# A minibinder against a Bacillaceae histidine phosphatase family protein

A histidine in a pocket lined with arginines marks the site on this target, a histidine phosphatase family protein from Bacillaceae. In this family, such a pocket normally receives a phosphate group.

Target sequence: METYIYMIRHCESPKEGGSEKSRGLTRKGKTDASKLTKLLIDADIEVFISSPYTRAILSIEELANKIGKDILIYENFKECKFSQEDKVIPNEQVYPLVERMFLNHDYAILGGETYKQCMDRAIFELERVLSNFKGKKVAISTHGFVMTLMISFFIKNIGFDFLVETSKPDVYLLKFNGVKLTEFNRIRREV

Starting binder, 89 residues: MEEIFREAYEELERLEDENQKKAFREVIELLEAYERGEVDIDYSEAFSRARAIVEKYLGGDEEKAKELMGIVVRVHVKFFSAKGEFDPD

A model of the two together, with the target as the first chain:
């Protein structure tokens, strides 16, 4: 009996206006969250899990409410900590540092996590999800970098270019037999 | 932004394979159209179109397609990061 993981990258979020944990969605992000609900309402999702970050919760909140399910908050699905907490890294400085993390899995920006540390915590939690919800259809709302790492654990050649190509939001269906990945599909938006 | 395009055209001139040159030129032209506001797409769709361009010219040559995609990824990320649109989150 297969377990279905709908792995969801959160909708567009502003860079400003709150803490890393509390930042919500942009107006476009809110509109896209409603589109995400329409995309997934008929997928028979039974369990809703999110990173603790507001932007990830809000991305699936309408869907979960319409199905009548609570959203379970799992800390280990939060985004990679790229730097010390009180530092904001400009976008133009982030991408070369992130690319370096894919090239050297032990590299961390000062005060941040390494690729390996982020992957290890996320995979630990994903394996618990697969055990606890075996045979269920599960949505996991999470973030671009940590999502890429989780997928790359199971699929060779998933790396920085995958992260570059994904959108906010994006949805990937992963099917598991136990802890073994058997299918991987991007759920395409129309347009 | 002018510097990003100048560097991209210099990279184009260094390519030796004719299909790689054709593909990369079209990728650069897509980014120029984006910069001029001539296309209404987001950065993810722009990257998907760039991948489709590479496949159009190089679909029969996986090695050369992969080589060019490495260059395309770097140009794409540099362009969209300068616009504040690339975000690993």
């Amino acid at each position: 009996m297969e377990t279905y993981i709908y792995m969801i990258r959160h909708c567009e979020s502003p860079k400003e206006g709150g803490s890393e944990k509390s930042r919500g969605l942009t107006r476009k992000g809110k509109t896209d969250a409603s589109k995400l609900t329409k995309l997934l309402i008929d997928a028979d999702i039974e369990v809703f899990i999110s990173s603790p970050y507001t932007r990830a919760i809000l991305s699936i909140e309408e869907l979960a409410n319409k199905i009548g399910k609570d959203i379970l908050i799992y800390e280990n699905f939060k985004e990679c900590k790229f730097s010390q907490e009180d530092k904001v890294i400009p976008n133009e400085q982030v991408y070369p540092l992130v690319e370096r993390m894919f090239l050297n899995h032990d590299y961390a920006i000062l005060g941040g996590e390494t690729y390996k540390q982020c992957m290890d915590r996320a995979i630990f939690e994903l394996e618990r999800v697969l055990s606890n919800f075996k045979g269920k259809k599960v949505a996991i709302s999470t973030h671009g970098f940590v999502m890429t790492l989780m997928i790359s654990f199971f699929i060779k050649n998933i790396g920085f270019d995958f992260l570059v190509e994904t959108s906010k939001p994006d949805v990937y269906l992963l099917k598991f037999n136990g802890v073994k990945l058997t299918e991987f599909n991007r759920i395409r938006r129309e347009v | 932004m002018e510097e990003i395009f100048r560097e991209a055209y210099e990279e184009l001139e260094r390519l030796e394979d004719e299909n790689q040159k054709k593909a990369f030129r079209e990728v650069i032209e897509l980014l120029e159209a984006y910069e001029r506001g001539e296309v209404d797409i987001d950065y993810s769709e722009a990257f998907s179109r760039a991948r489709a361009i590479v496949e159009k010219y190089l679909g029969g040559d996986e090695e050369k397609a992969k080589e060019l995609m490495g260059i395309v990824v770097r140009v794409h990320v540099k362009f969209f990061s300068a616009k504040g649109e690339f975000d690993p989150d």

Every structure and binding verdict here is predicted from a modelled interface, not measured.

The binder lays helices 3 and 4 against target residues 160 to 167, while its C-terminal tail runs past target Tyr95 toward the pocket at His10. All edits are to the binder, and each variant is compared with its parent, the best design so far.

## The tail and the pocket

The first variant changes tyrosine 43 to leucine, serine 81 to aspartate, phenylalanine 86 to glutamate and aspartate 87 to arginine. Tyr43 and Ser81 only graze the target. In the tail, Phe86 rests on target Tyr95, Phe160 and Val164, and Asp87 pairs with target Lys15 and Lys168. The variant ranks far worse, with no reliable placement on the target. An arginine facing lysines may be repelled, though no edit is isolated.

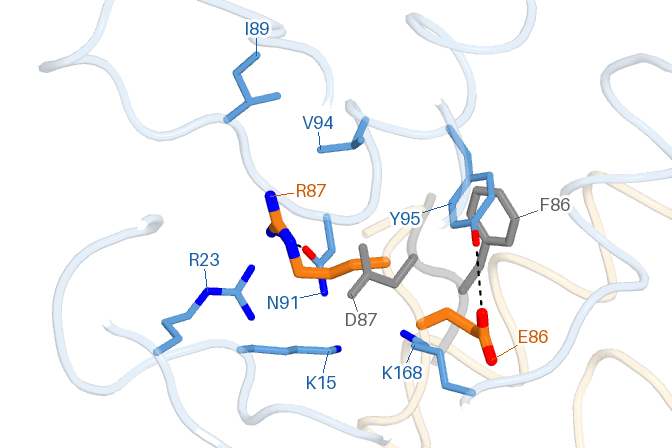
Aspartate 87 to arginine and phenylalanine 86 to glutamate, with old side chains gray, new ones orange, and target residues including Lys15, Tyr95 and Lys168 blue. Throughout, dashed lines are the polar contacts of just the one model drawn; the text counts only contacts that most of the models share.

Next come arginine 51 to asparagine, phenylalanine 86 to tyrosine, proline 88 to valine and aspartate 89 to threonine. Arg51 pairs with target Glu165, and Pro88, just beyond Phe86, nestles against target Phe82, Val94 and Val98. Asp89 hydrogen-bonds to target His10 and His143 and forms salt bridges with Arg23 and Arg55. The set is predicted to be very harmful, and the binding mode becomes uncertain. Asp89 plausibly stands in for phosphate, which a neutral side chain would do poorly.

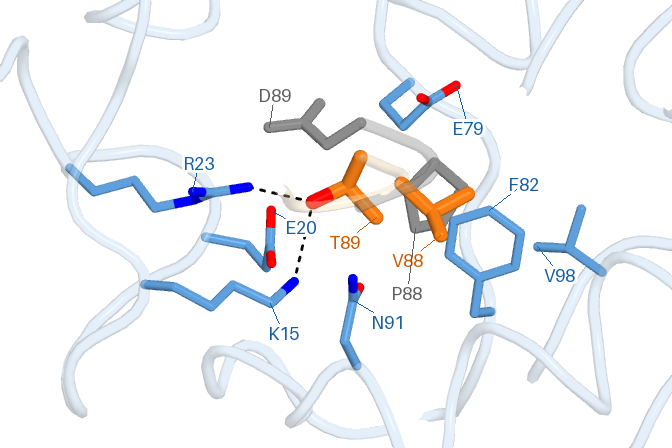
Aspartate 89 to threonine and proline 88 to valine, with target Arg23, Phe82 and Val98.

Another variant pairs histidine 76 to isoleucine with aspartate 89 to proline. His76, on helix 4, brushes target Val164, while Asp89 fills the pocket. This ranks far worse and yields no dependable complex. Proline lacks both the acidic side chain and a backbone NH, so the pocket edit is the likelier cause.

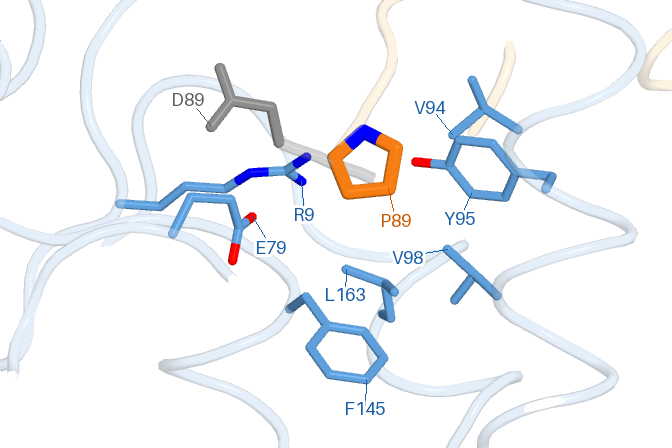
Aspartate 89 to proline, with target Arg9, Glu79 and Phe145.

Phenylalanine 47 to asparagine and proline 88 to arginine replace a helix 3 ring lying on target Val164 and Glu165, and the proline whose backbone bonds to target Phe145. The ranking falls sharply, with no trustworthy pose. Both edits put polar groups at largely nonpolar contacts, and either could be responsible.

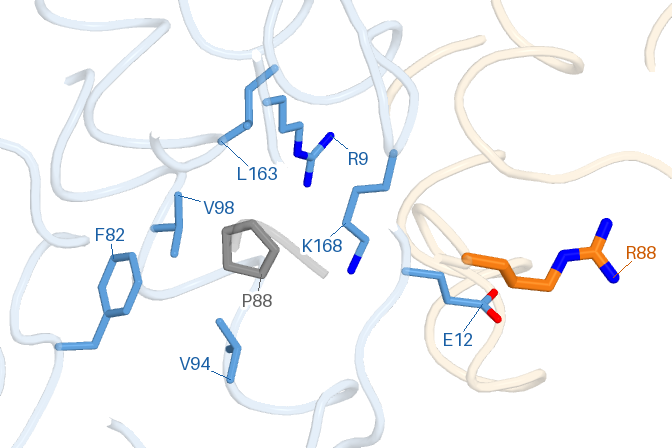
Proline 88 to arginine, overlaid on the parent's pose, with target Phe82, Val94 and Val98.

Phenylalanine 47 to alanine comes with phenylalanine 86 to leucine, aspartate 87 to asparagine and proline 88 to threonine. The old residues cover target Val164, Tyr95, the lysine pair and Val94. Together the edits are predicted to be very harmful. The binder finds no clear position, perhaps because helix and tail lose packing at once.

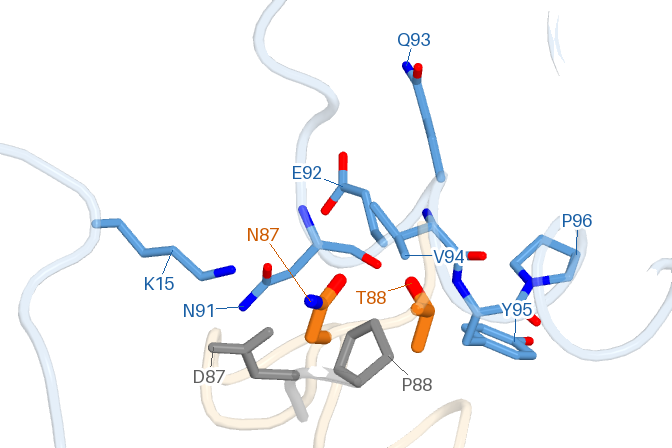
Proline 88 to threonine and aspartate 87 to asparagine, overlaid on the parent's pose, with target Lys15, Val94 and Tyr95.

## The helical face and the pocket rim

Serine 44 to asparagine and serine 81 to lysine alter helices 3 and 4. Ser44 hydrogen-bonds to the backbone of target Glu165 and sits against Ser167, while Ser81 skims target Asn91, Glu92 and Tyr95. The pair ranks far worse, without a convincing pose. Limited room at position 44 is one possible reason.

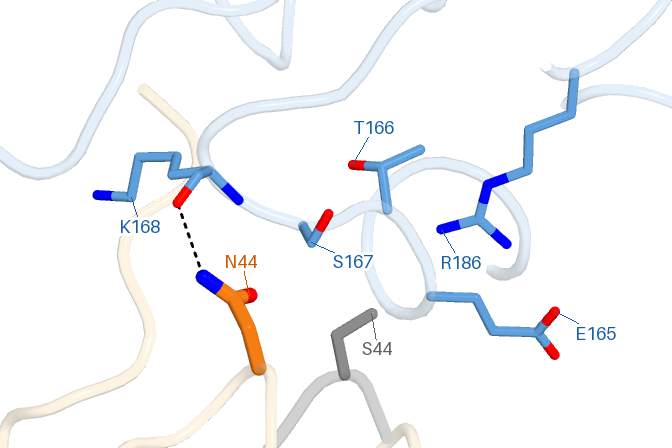
Serine 44 to asparagine, with target Glu165, Ser167 and Arg186.

The next variant combines arginine 51 to glutamate, valine 73 to lysine, lysine 78 to valine and glutamate 85 to lysine. Arg51 bridges to target Glu165, Val73 touches target Phe160, and the other two lightly meet target Tyr95 and Asn91. It ranks level with the parent and is not kept. Glu51 makes no lasting contact, but Lys73 takes over the salt bridge and Val78 leans on target Tyr95. Such gains may offset the losses, which include the hydrogen bond from binder Ser44.

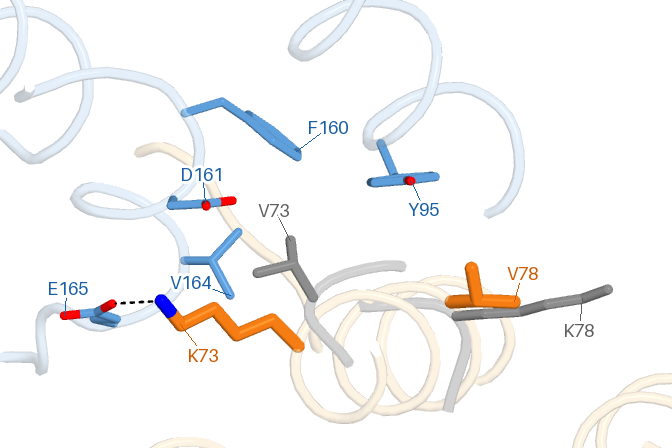
Valine 73 to lysine and lysine 78 to valine, with target Tyr95, Asp161 and Glu165.

Tyrosine 43 to histidine and aspartate 87 to serine replace a loosely touching ring and the partner of target Lys15 and Lys168. The edits are predicted to be harmless, and the parent stays. His43 remains marginal. Ser87 keeps the backbone bond to target Arg9, adds one to Tyr95 and hydrogen-bonds to Lys168, suggesting that a small polar residue can substitute for the charge.

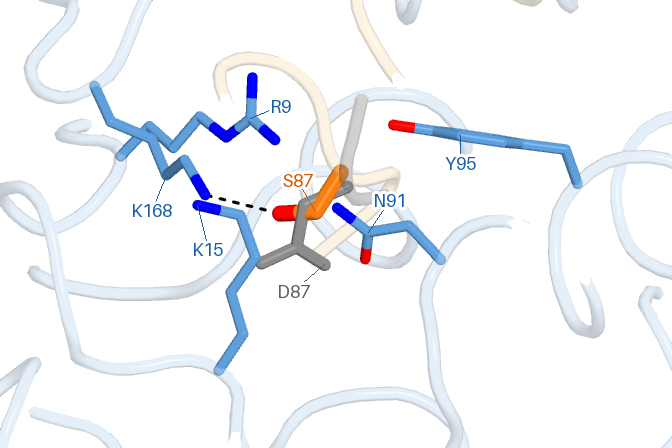
Aspartate 87 to serine, with target Arg9, Lys15, Tyr95 and Lys168.

Phenylalanine 47 to arginine and valine 73 to tyrosine change the residues lying over target Val164, Glu165 and Phe160. The result ranks far worse, and no firm pose emerges. Burying a charge at 47 or crowding position 73 could keep the helices from seating.

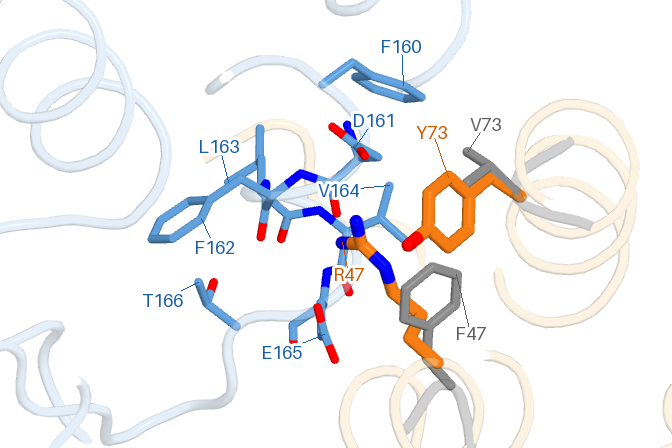
Phenylalanine 47 to arginine and valine 73 to tyrosine, overlaid on the parent's pose, with target Phe160, Val164 and Glu165.

Glutamate 45 to isoleucine, at a position without stable target contact, accompanies valine 73 to methionine, beside target Phe160. This is predicted to be harmful. Met73 reaches target Phe160 and Asp161, but binder Val77 loses its packing on Phe160, as does binder Asp87 on target Lys15. The longer side chain may displace its neighbour, although Ile45 could also contribute.

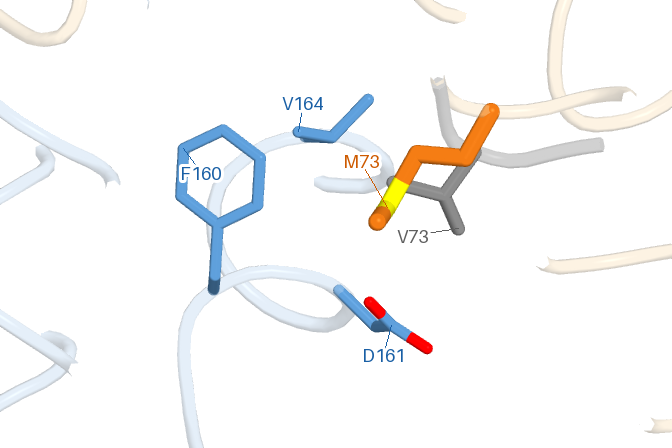
Valine 73 to methionine, with target Phe160, Asp161 and Val164.

Serine 44 to arginine and phenylalanine 47 to valine both replace residues that contact target Glu165. The variant ranks far below the parent and cannot be placed reliably. Extra bulk at 44 and lost bulk at 47 probably spoil the fit of helix 3.

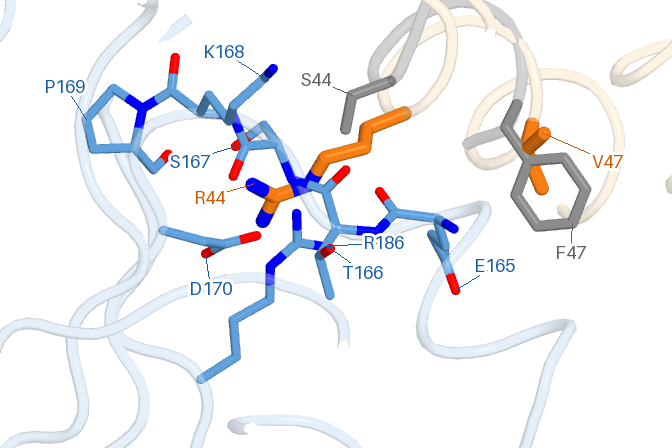
Serine 44 to arginine and phenylalanine 47 to valine, overlaid on the parent's pose, with target Glu165, Ser167 and Arg186.

Tyrosine 43 to arginine is paired with lysine 66 to arginine. Tyr43 grazes target Arg9, Val164, Thr166 and Lys168, and Lys66 has no lasting contact. This ranks better and becomes the parent. Arg43 hydrogen-bonds to the backbone of target Val164 and Thr166, while Arg66 stays unengaged. Arginine is a good donor to backbone carbonyls, which likely outweighs its closeness to the positive target Arg9.

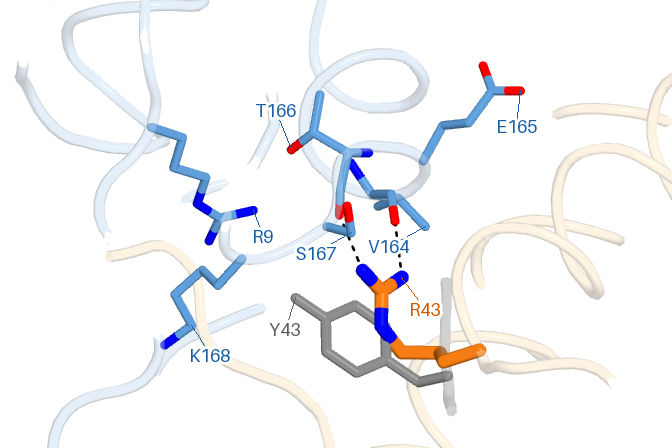
Tyrosine 43 to arginine, with target Arg9, Val164 and Thr166.

## Along the target's Tyr95 helix

Glutamate 85 to leucine and phenylalanine 86 to proline change the tail, where Glu85 holds no contact and Phe86 now lies on target Tyr95 and Val164. The pair is predicted to be helpful and is carried forward. Leu85 covers target Tyr95 and bonds through its backbone to Asn91. Pro86 meets target Lys168, and its backbone bonds to Tyr95. Leucine may take over the ring's packing while proline stiffens the tail, so an aromatic at 86 appears dispensable.

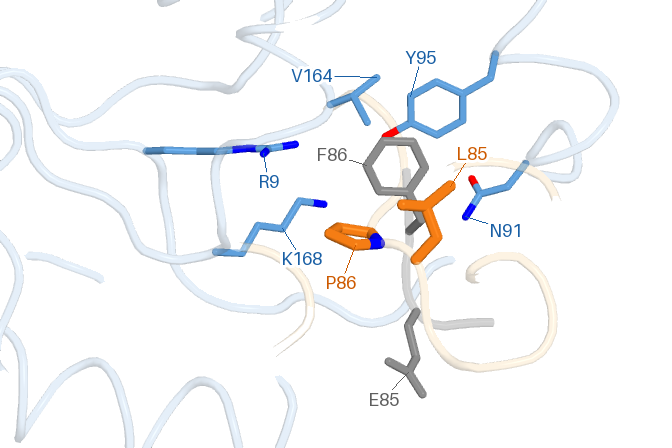
Phenylalanine 86 to proline and glutamate 85 to leucine, with target Asn91, Tyr95 and Lys168.

In glutamate 45 to tyrosine and proline 88 to tyrosine, the old glutamate just reaches target Arg188, and the proline sits among target Val94, Tyr95 and Val98. A steep drop in rank follows, with no settled pose. Every variant replacing Pro88 fares this way, which suggests a snug niche, though each carries other edits too.

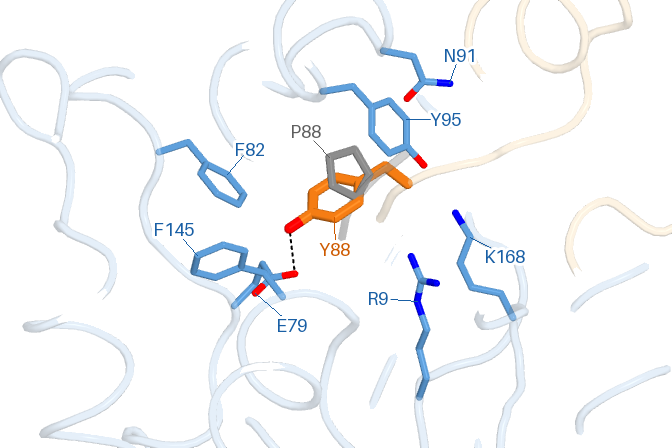
Proline 88 to tyrosine, with target Phe82, Tyr95 and Phe145.

Isoleucine 4 to phenylalanine, leucine 31 to phenylalanine, serine 81 to valine and alanine 82 to lysine all affect residues without persistent target contact in this parent. The variant ranks better, and all four edits are kept. At the end of helix 4, Val81 rests on target Asn91 and Glu92, and Lys82 forms a salt bridge with that glutamate. This added patch is the likely benefit, though the phenylalanines, still off the interface, might affect the fold.

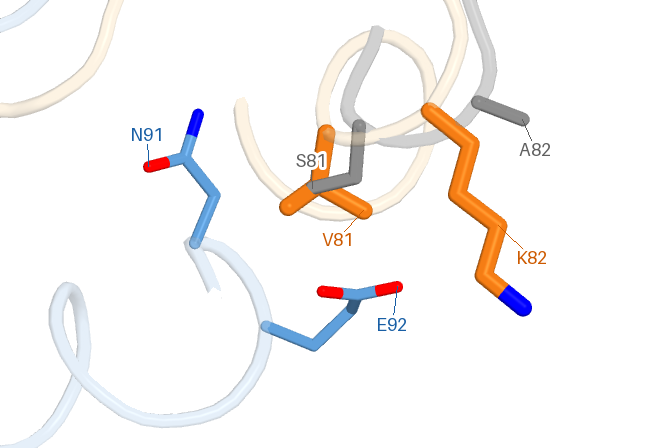
Serine 81 to valine and alanine 82 to lysine, with target Asn91 and Glu92.

## Helix 3 and the scaffold behind it

Arginine 43 to phenylalanine and arginine 51 to threonine replace, respectively, a donor to the backbone of target residues 164 to 166 and the partner of target Asp161 and Glu165. The combination is predicted to be very harmful, leaving no credible pose. Phenylalanine cannot donate those bonds, and an earlier variant tolerates losing Arg51, so suspicion falls on position 43. That variant, however, has Lys73 to compensate.

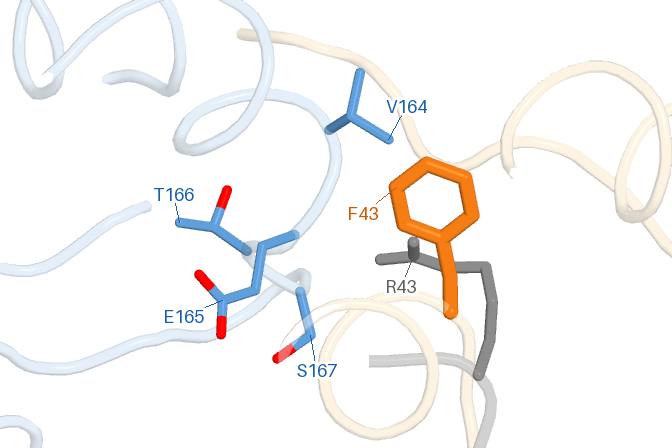
Arginine 43 to phenylalanine, overlaid on the parent's pose, with target Val164, Glu165 and Thr166.

Glutamate 11 to glutamine, in helix 1, and arginine 49 to alanine, in helix 3, remove charges with no regular target partner. The variant ranks worse. Neither new residue engages the target, so the contacts do not explain the result.

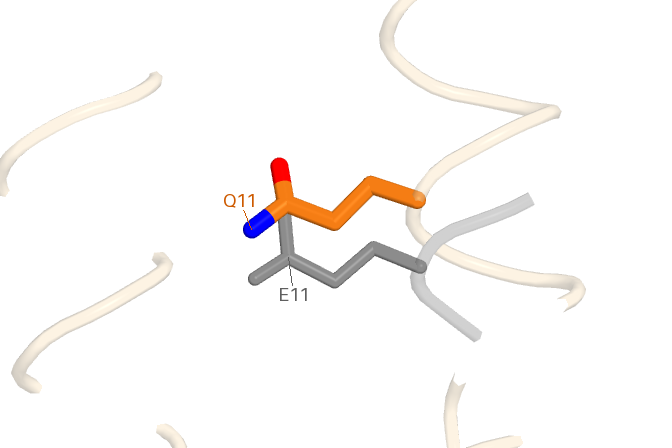
Glutamate 11 to glutamine, with no target residue near enough to show.

Glutamate 18 to proline and glutamate 55 to tyrosine, in helices 2 and 3, also replace residues outside the interface. They are predicted to be harmless but are not adopted. Both positions remain free of stable target contact, consistent with the similar rank.

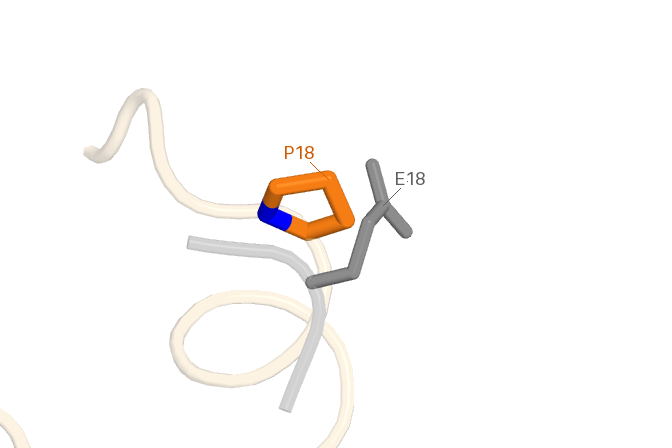
Glutamate 18 to proline, with no target residue near enough to show.

## The whole interface

The best design carries Phe4, Phe31, Arg43, Arg66, Val81, Lys82, Leu85 and Pro86. It ranks far better than the start, and its interface is predicted with confidence.

Final binder: MEEFFREAYEELERLEDENQKKAFREVIELFEAYERGEVDIDRSEAFSRARAIVEKYLGGDEEKARELMGIVVRVHVKFFVKKGLPDPD

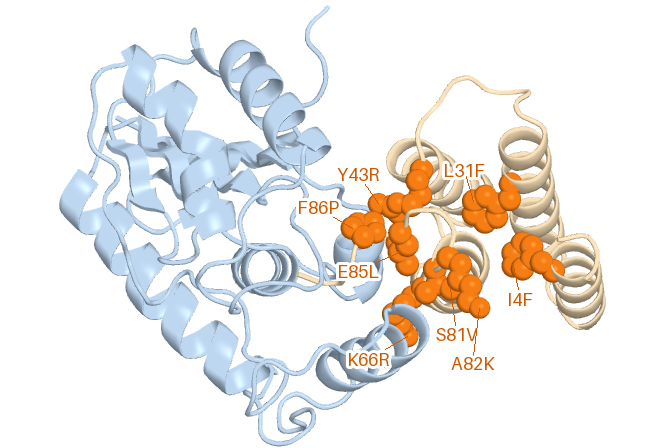
The final complex, with the target pale blue, the binder pale orange and side chains that differ from the start as orange spheres.

The predictions favor a tail ending in Pro88 and Asp89, with the proline against target Val94, Tyr95 and Val98 and the acid among target His10, His143, Arg23 and Arg55. Binder position 87 accepts aspartate or serine near target Lys168. Binder Leu85 and Pro86 together suit the surface around target Tyr95, and binder Val81 and Lys82 extend the interface to target Glu92.

On the binder's helices, the models favor arginine at 43 to bond with the target backbone, a small serine at 44, phenylalanine at 47 and compact valines at 73 and 77 around target Val164. They also favor a positive residue, such as binder Arg51, within reach of target Glu165. Because the edits come in groups, the warnings are inferences: avoid removing the acid at 89, replacing Pro88 or Phe47, enlarging Ser44, or pointing a positive charge from 87 at the target's lysines.